Designing a nanobody against a Bet v I/Major latex protein domain-containing protein

The target was a Bet v I/Major latex protein domain-containing protein from Proteaceae, possibly a single domain of it: MAGEVATFEVEIEIKTPVQKFFNIYADHVTLLPQVLPDMFKSTTVVKGDGKSVGSIVDWEYMLEPPTVETARQTIEAIDEENMLLTKRFYGGDLGKKFHTYRATLKAYKKGGKDYVKWSVDIEKTHDEILEPHDYMEFVEKFTKEFDSHLANANIAV

The starting nanobody, numbered sequentially along its chain, was: QVQLVESGGGLVQAGGSLRLSCAASGRTFSDYSMGWFRQAPGKEREIVGAIRYDGVMSYYADSVRGRVTISRDYAQNTVYLQMNSLKPEDTAVYYCAAAQSKKWSVSIYEDEYDYWGQGTQVTVSS

Co-folded model of the target and the binder:
Amino acid sequence: MAGEVATFEVEIEIKTPVQKFFNIYADHVTLLPQVLPDMFKSTTVVKGDGKSVGSIVDWEYMLEPPTVETARQTIEAIDEENMLLTKRFYGGDLGKKFHTYRATLKAYKKGGKDYVKWSVDIEKTHDEILEPHDYMEFVEKFTKEFDSHLANANIAV
Amino acid sequence: QVQLVESGGGLVQAGGSLRLSCAASGRTFSDYSMGWFRQAPGKEREIVGAIRYDGVMSYYADSVRGRVTISRDYAQNTVYLQMNSLKPEDTAVYYCAAAQSKKWSVSIYEDEYDYWGQGTQVTVSS
């Protein structure tokens, strides 16, 4: 139904310092196919610099390799001081499933440990569209694998 | 077999906050995804939110998103529902429920839940 937006949250303890995780993710989305080629086939900046509010990036991603799905991303908000980043995904294969797909990343310290939380607001195009569990599992897998790469490798910025 | 007991309900003014607790019996608490549901007078029971067995993934329904937080405490075998900015339409009996599933996703449908508490009344006055 139009206007019904549910929220899924994924909170993961990371090994990478929060500022490093946030900065690399926020600034270098085009590195993802190189770093995680089994999850991302391509990321292409089609408007702006790919990291500022209003930039547009086209994605080819794989929920279930080798099947490639598409989406377009725009950056809606960035709060660098609080390490918050909000992206809206639409169009392509993703847009056939969801009228709204808005993901907010927050990186923070809690109890002496580093965390990343994704808050994903989702509105399905039809009530019969499957719940976005595969997308949420993808976000969880991505976050853990990206963290592992950052913690074990010196990725140039 | 799991037994669930809700507590923390009561009367609160609009704009106020309330924390509901759900105590679970048994050593298998960590195997269950947990959900909070509510039923207002004359309405069908609806999901409020849910949290996966490992606490990593959570879900919040549209009517409450941004105002509630689900958490769980494995040492106390307890799940909590923190509710803020309460509205009169939040008036309902709130139920804790458990789903015996080790899936990576959260259970958001009522028929996926195997065990239910007896409920706790929350009344929000204007």
């Amino acid at each position: 139904m139009a206007g019904e937006v549910a929220t899924f949250e994924v909170e993961i303890e990371i090994k990478t310092p929060v500022q490093k995780f946030f900065n690399i993710y926020a600034d270098h989305v085009t590195l993802l196919p190189q770093v995680l080629p089994d999850m991302f086939k391509s990321t292409t900046v089609v408007k702006g610099d790919g990291k500022s509010v209003g930039s547009i990036v086209d994605w080819e991603y794989m929920l279930e390799p080798p099947t490639v799905e598409t989406a377009r991303q725009t950056i809606e908000a960035i709060d660098e001081e609080n390490m918050l980043l909000t992206k809206r995904f639409y169009g392509g294969d993703l847009g056939k499933k969801f009228h709204t797909y808005r993901a907010t990343l927050k990186a923070y310290k809690k109890g002496g440990k580093d965390y990343v939380k994704w808050s994903v607001d989702i509105e399905k195009t039809h009530d019969e569209i499957l719940e976005p569990h595969d997308y949420m599992e993808f976000v969880e897998k991505f976050t853990k694998e990206f963290d592992s790469h950052l913690a074990n490798a010196n990725i140039a910025v | 077999q799991v037994q669930l007991v809700e507590s923390g309900g009561g009367l609160v003014q609009a704009g106020g906050s309330l924390r509901l607790s759900c105590a679970a019996s048994g050593r298998t608490f960590s195997d269950y995804s947990m959900g909070w549901f509510r039923q207002a007078p004359g309405k069908e029971r609806e999901i409020v939110g849910a949290i996966r067995y490992d606490g990593v993934m959570s879900y919040y329904a549209d009517s409450v998103r941004g105002r509630v937080t689900i958490s769980r405490d494995y040492a106390q075998n307890t799940v909590y529902l923190q509710m803020n900015s309460l509205k009169p339409e939040d008036t309902a009996v709130y139920y804790c429920a458990a789903a015996q599933s080790k899936k990576w996703s959260v259970s958001i449908y009522e028929d996926e839940y195997d065990y239910w508490g007896q409920g706790t009344q929350v009344t929000v006055s204007s």

All structures and binding effects here are computed predictions, not experimental measurements.

1. W104T, in the nanobody's CDR3, was predicted to improve binding. Trp104 had rested against Glu137 and Glu140 on a target helix. Threonine gave up Glu140 but stayed against Glu137 and formed a hydrogen bond with it. A small hydroxyl-bearing side chain probably suited this acidic surface better than a bulky ring. The mutant became the incumbent, the design to beat.

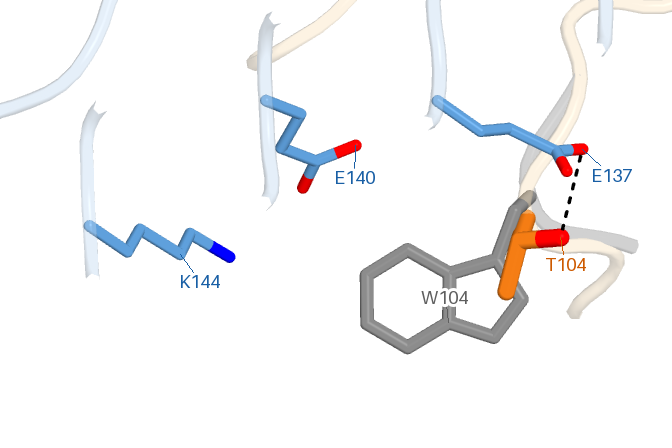
W104T beside target Glu137, Glu140 and Lys144, with the old side chain gray, the new one orange and the target's residues blue. Dashes in these pictures mark polar contacts in a single prediction; the text follows the consensus of the predictions, so the two can differ.

2. Combining R52K, V56A and Y59D in CDR2 with I108N in CDR3 was predicted to impair binding severely. In the incumbent, Arg52 formed a salt bridge with target Glu140, Val56 touched that glutamate and paired its backbone with target Glu11, and Tyr59 lay on target Ala6 and Phe8. Ile108 had no stable partner. The mutant could not be placed reliably on the target, and no single substitution could be blamed.

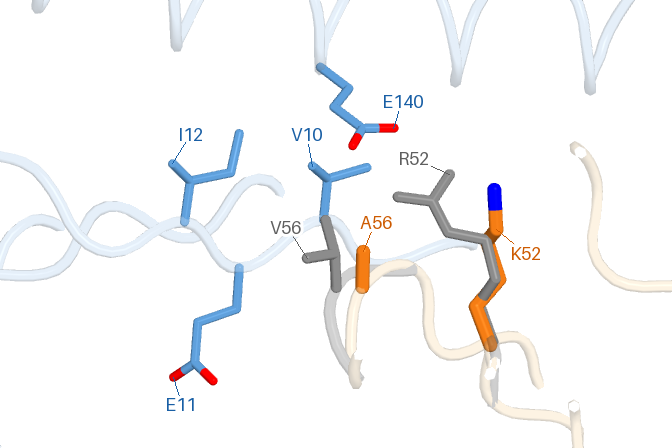
V56A and R52K overlaid on the earlier design's pose, with target Val10, Glu11, Ile12 and Glu140.

3. M57S and S58Y in CDR2, together with S105G and Y109F in CDR3, were predicted to impair binding greatly. Met57 had nestled against target Val10 and Met136, Ser58 had made a backbone hydrogen bond with target Glu9, and Ser105 had touched target His133. Tyr109 had no lasting contact in the incumbent. Losing methionine's hydrophobic reach may have contributed, but with no dependable model of the complex, the effects could not be separated.

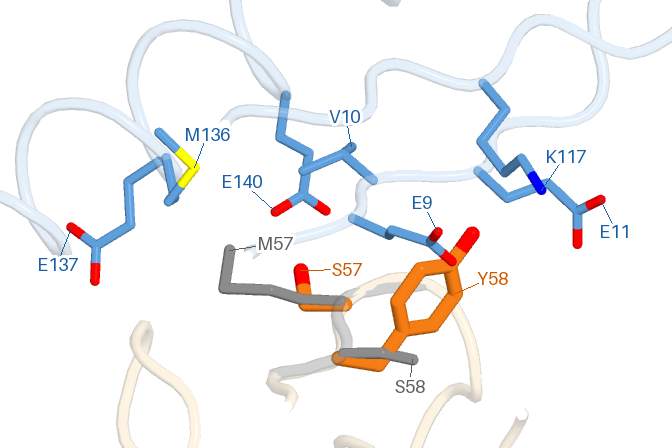
M57S and S58Y overlaid on the earlier design's pose, with target Glu9, Val10, Glu11, Lys117, Met136, Glu137 and Glu140.

4. The CDR2 substitution V56I left predicted binding essentially unchanged. Like valine, isoleucine bonded through its backbone to target Glu11 and leaned on target Glu140. The extra carbon found no new partner, and the incumbent stayed.

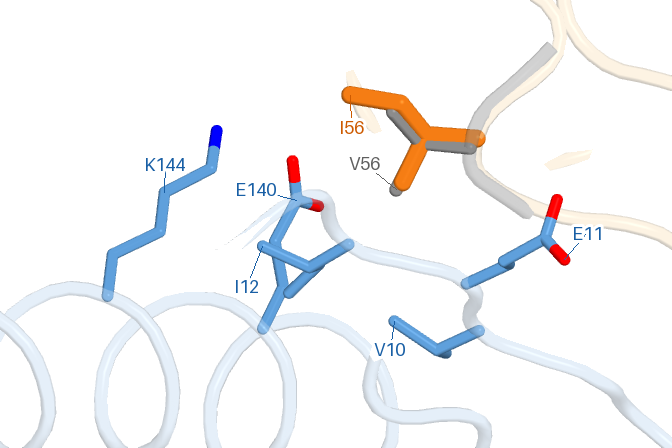
V56I with target Val10, Glu11, Ile12, Glu140 and Lys144.

5. A mutant carrying S58K, Y59N, T104V and S105G was predicted to impair binding sharply. Lys58 kept the backbone bond to target Glu9, but Asn59 held only target Phe8, losing Ala6. Val104, lacking threonine's hydroxyl, let go of target Glu137, and Gly105 left target His133. In the nanobody's framework, Asp62 lost target Glu4 and Arg65 lost target Val5. New packing of Arg65 on target Asp121 and of Val106 on His133 evidently did not compensate.

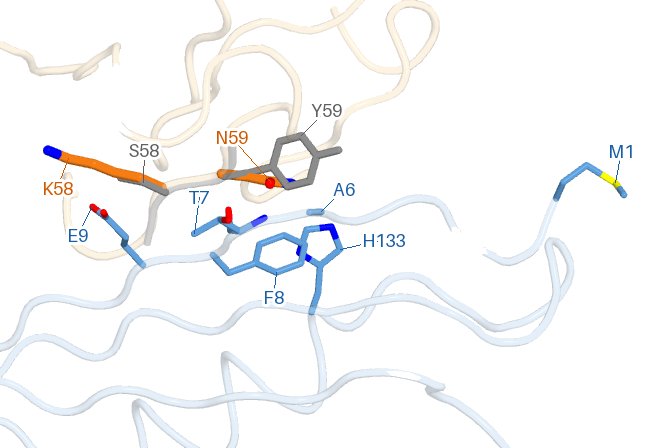
Y59N and S58K with target Met1, Ala6, Thr7, Phe8, Glu9 and His133.

6. On its own, V106N in CDR3 was predicted to impair binding greatly. Val106 had packed against target Phe8, whereas asparagine found no steady partner. A polar amide was probably a poor substitute for a hydrocarbon beside that aromatic ring. Framework Asp62 gained a hydrogen bond to the backbone of target Val5, but the mutant was still discarded.

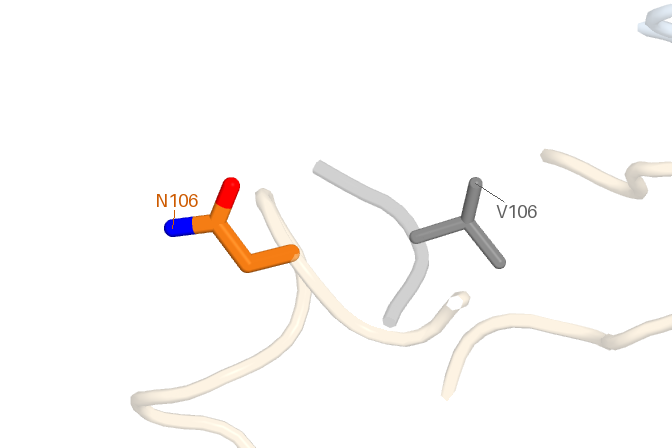
V106N, with the old binder overlaid on the new pose and no target residue near enough to draw.

7. Y59K was predicted to impair binding by a wide margin. Lysine still reached target Phe8 but no longer covered Ala6. The losses spread along the nanobody: Met57 came off target Val10, and Arg65 lost both its packing and its hydrogen bond at target Val5. Tyrosine's flat ring may have supported this whole stretch in a way a flexible chain could not.

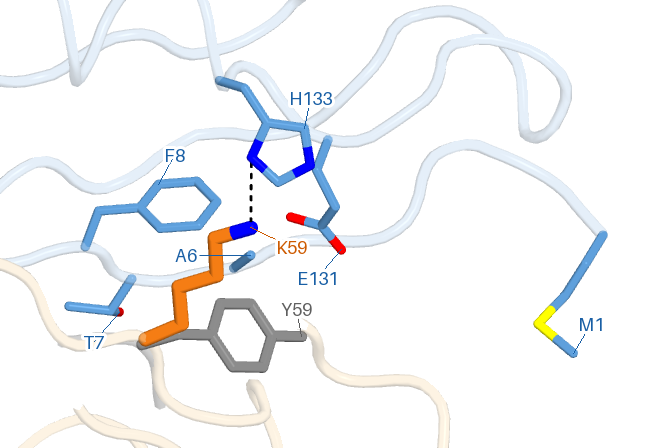
Y59K with target Met1, Ala6, Thr7, Phe8, Glu131 and His133.

8. With Y59R, the prediction was again a large impairment of binding. Arginine kept target Phe8 and added a salt bridge to target Glu131, but it lost Ala6. The nanobody's Arg65 also lost Ala6, along with its hydrogen bond to target Val5. The fit of the ring apparently mattered more than a new charge pair, so the incumbent kept Tyr59.

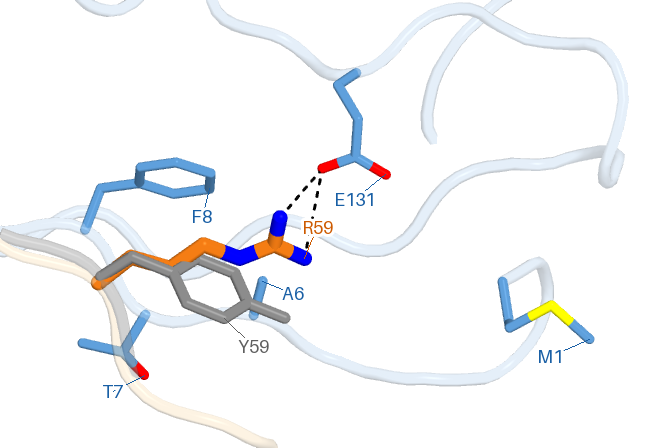
Y59R with target Met1, Ala6, Thr7, Phe8 and Glu131.

9. Together, R52G, Y59K, S105G and I108T were predicted to impair binding severely. The glycines removed the side chains that had met target Glu140 and His133, while Ile108 had no firm contact to lose. No reliable bound arrangement emerged. Because Y59K had been very damaging alone, this mutant said little about the other substitutions.

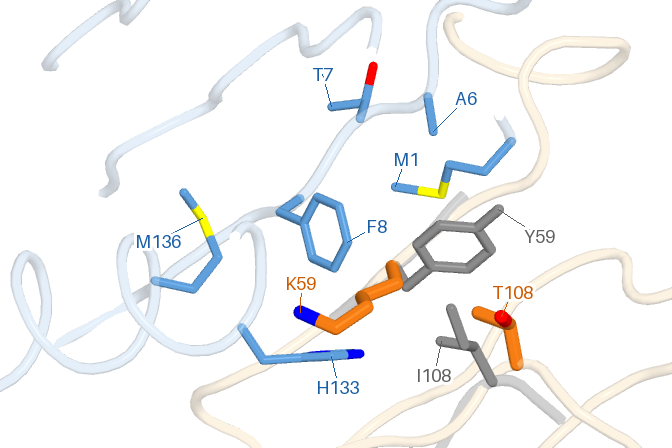
Y59K and I108T overlaid on the earlier design's pose, with target Met1, Ala6, Thr7, Phe8, His133 and Met136.

10. S58Y alone was predicted to impair binding drastically. Ser58 had bonded to target Glu9 through its backbone, which tyrosine could in principle also do, yet the mutant's position on the target was uncertain. Lysine had preserved that bond in mutant 5, so length alone seemed an unlikely cause. The rigid ring may have interfered with the backbone pairing.

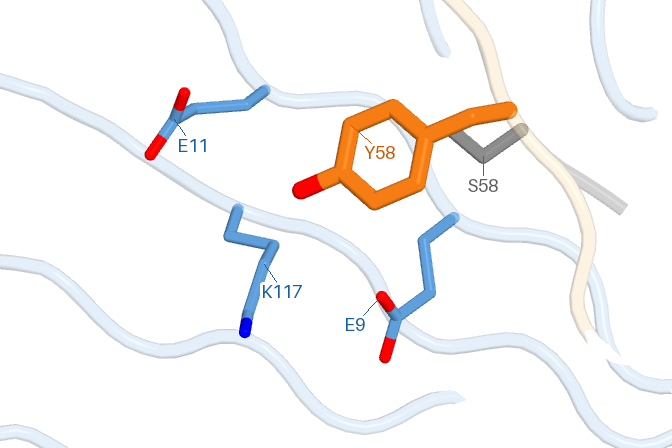
S58Y with target Glu9, Glu11 and Lys117.

11. Y109R, in CDR3, was predicted to improve binding. Neither the incumbent's tyrosine nor the new arginine held a steady contact with the target, so direct interactions did not explain the gain. A positive charge may have helped at a distance, given the many glutamates on this face. The mutant became the incumbent, now carrying W104T and Y109R.

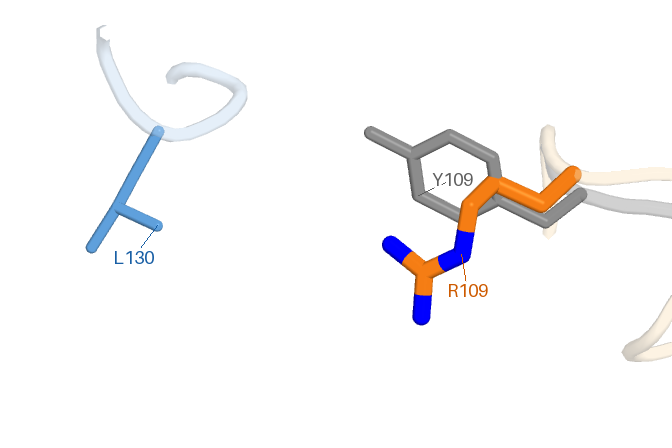
Y109R with target Leu130.

12. The combination of S58T, Y59R, T104I and V106Q was predicted to impair binding heavily. Thr58 retained the backbone bond to target Glu9, and Arg59 again traded target Ala6 for a salt bridge with Glu131. Ile104 lost target Glu137, while Gln106 moved from target Phe8 to His133, which Ser105 no longer touched. Arg65 loosened as in mutant 8. These losses echoed earlier ones, though their individual costs were unknown.

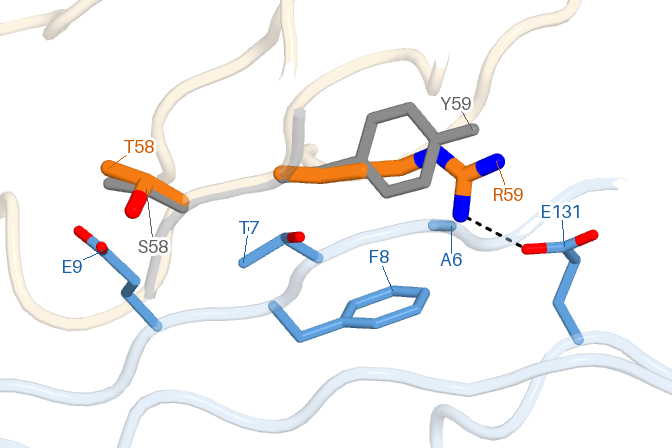
Y59R and S58T with target Ala6, Thr7, Phe8, Glu9 and Glu131.

13. I108T made no appreciable difference to predicted binding. In the current incumbent, Ile108 rested on target Glu131, whereas the smaller threonine only grazed Phe8, Glu131 and His133. That packing therefore seemed to contribute little, and the incumbent was retained.

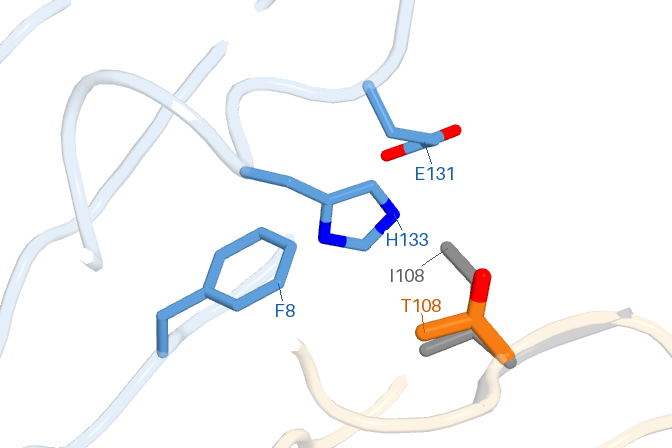
I108T with target Phe8, Glu131 and His133.

14. The charge reversal R52E was predicted to impair binding severely. Arg52 had formed a salt bridge with target Glu140, and the mutant gave no trustworthy complex. Glutamate would probably repel that partner, especially as the nanobody's Asp54 already placed a negative charge nearby.

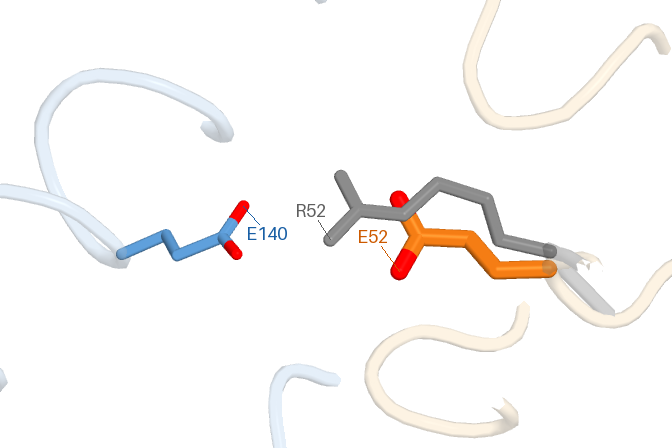
R52E overlaid on the earlier design's pose, with target Glu140.

15. S33D in CDR1, V56I in CDR2, and S105R and S107A in CDR3 were together predicted to improve binding. Arg105 kept serine's contact with target His133 and added a salt bridge to target Glu137, while Val106 gained a backbone hydrogen bond to His133. Ile56 kept valine's contacts, and positions 33 and 107 had no steady partners before or after. The salt bridge was a plausible source of the gain, but S105R was never tested alone. All four substitutions were carried forward.

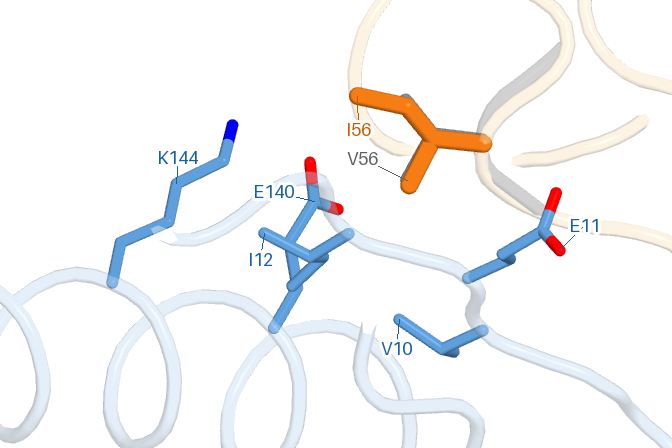
V56I with target Val10, Glu11, Ile12, Glu140 and Lys144.

Mutant 15 was the best design overall, differing from the start by S33D, V56I, W104T, S105R, S107A and Y109R. It was predicted to improve binding greatly over the starting nanobody, and its interface was modelled with confidence. Its sequence was: QVQLVESGGGLVQAGGSLRLSCAASGRTFSDYDMGWFRQAPGKEREIVGAIRYDGIMSYYADSVRGRVTISRDYAQNTVYLQMNSLKPEDTAVYYCAAAQSKKTRVAIREDEYDYWGQGTQVTVSS

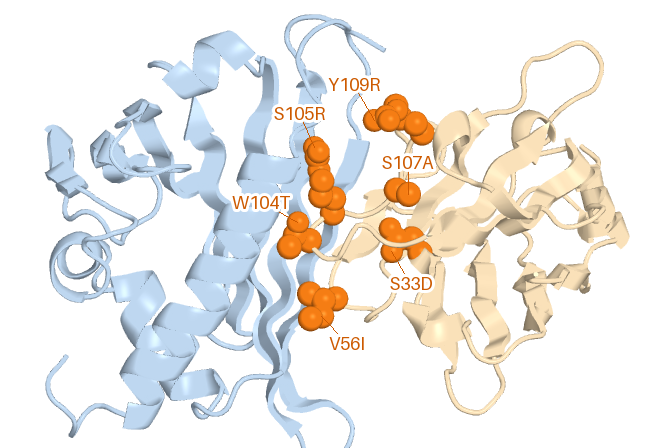
The whole final complex, with the target pale blue, the nanobody pale orange and side chains that differ from the start as orange spheres.

Along the target's strand, the predictions favored preserving backbone pairing and hydrophobic packing. Nanobody residues 56, 58 and 60 paired with target Glu11, Glu9 and Thr7, with either valine or isoleucine acceptable at 56. Aromatic Tyr59 and nonpolar Val106 covered target Phe8, and Met57 spanned target Val10 and Met136. Framework Asp62 and Arg65 held the region around target Val5, with Arg65 also forming a salt bridge to target Asp121.

Along the acidic helix, the predictions favored hydrogen-bond donors and positive charge: Arg52 for target Glu140, and Thr104 for target Glu137, probably helped by Arg105. Arginine was also preferred to tyrosine at nanobody position 109, for reasons the contacts left open, and position 108 tolerated threonine.

The nanobody substitutions to avoid, by these predictions, were a negative charge at 52, tyrosine at 58, lysine or arginine in place of the ring at 59, and asparagine at 106. Valine or isoleucine at 104 and glycine at 105 were also suspect, although they appeared only alongside other changes.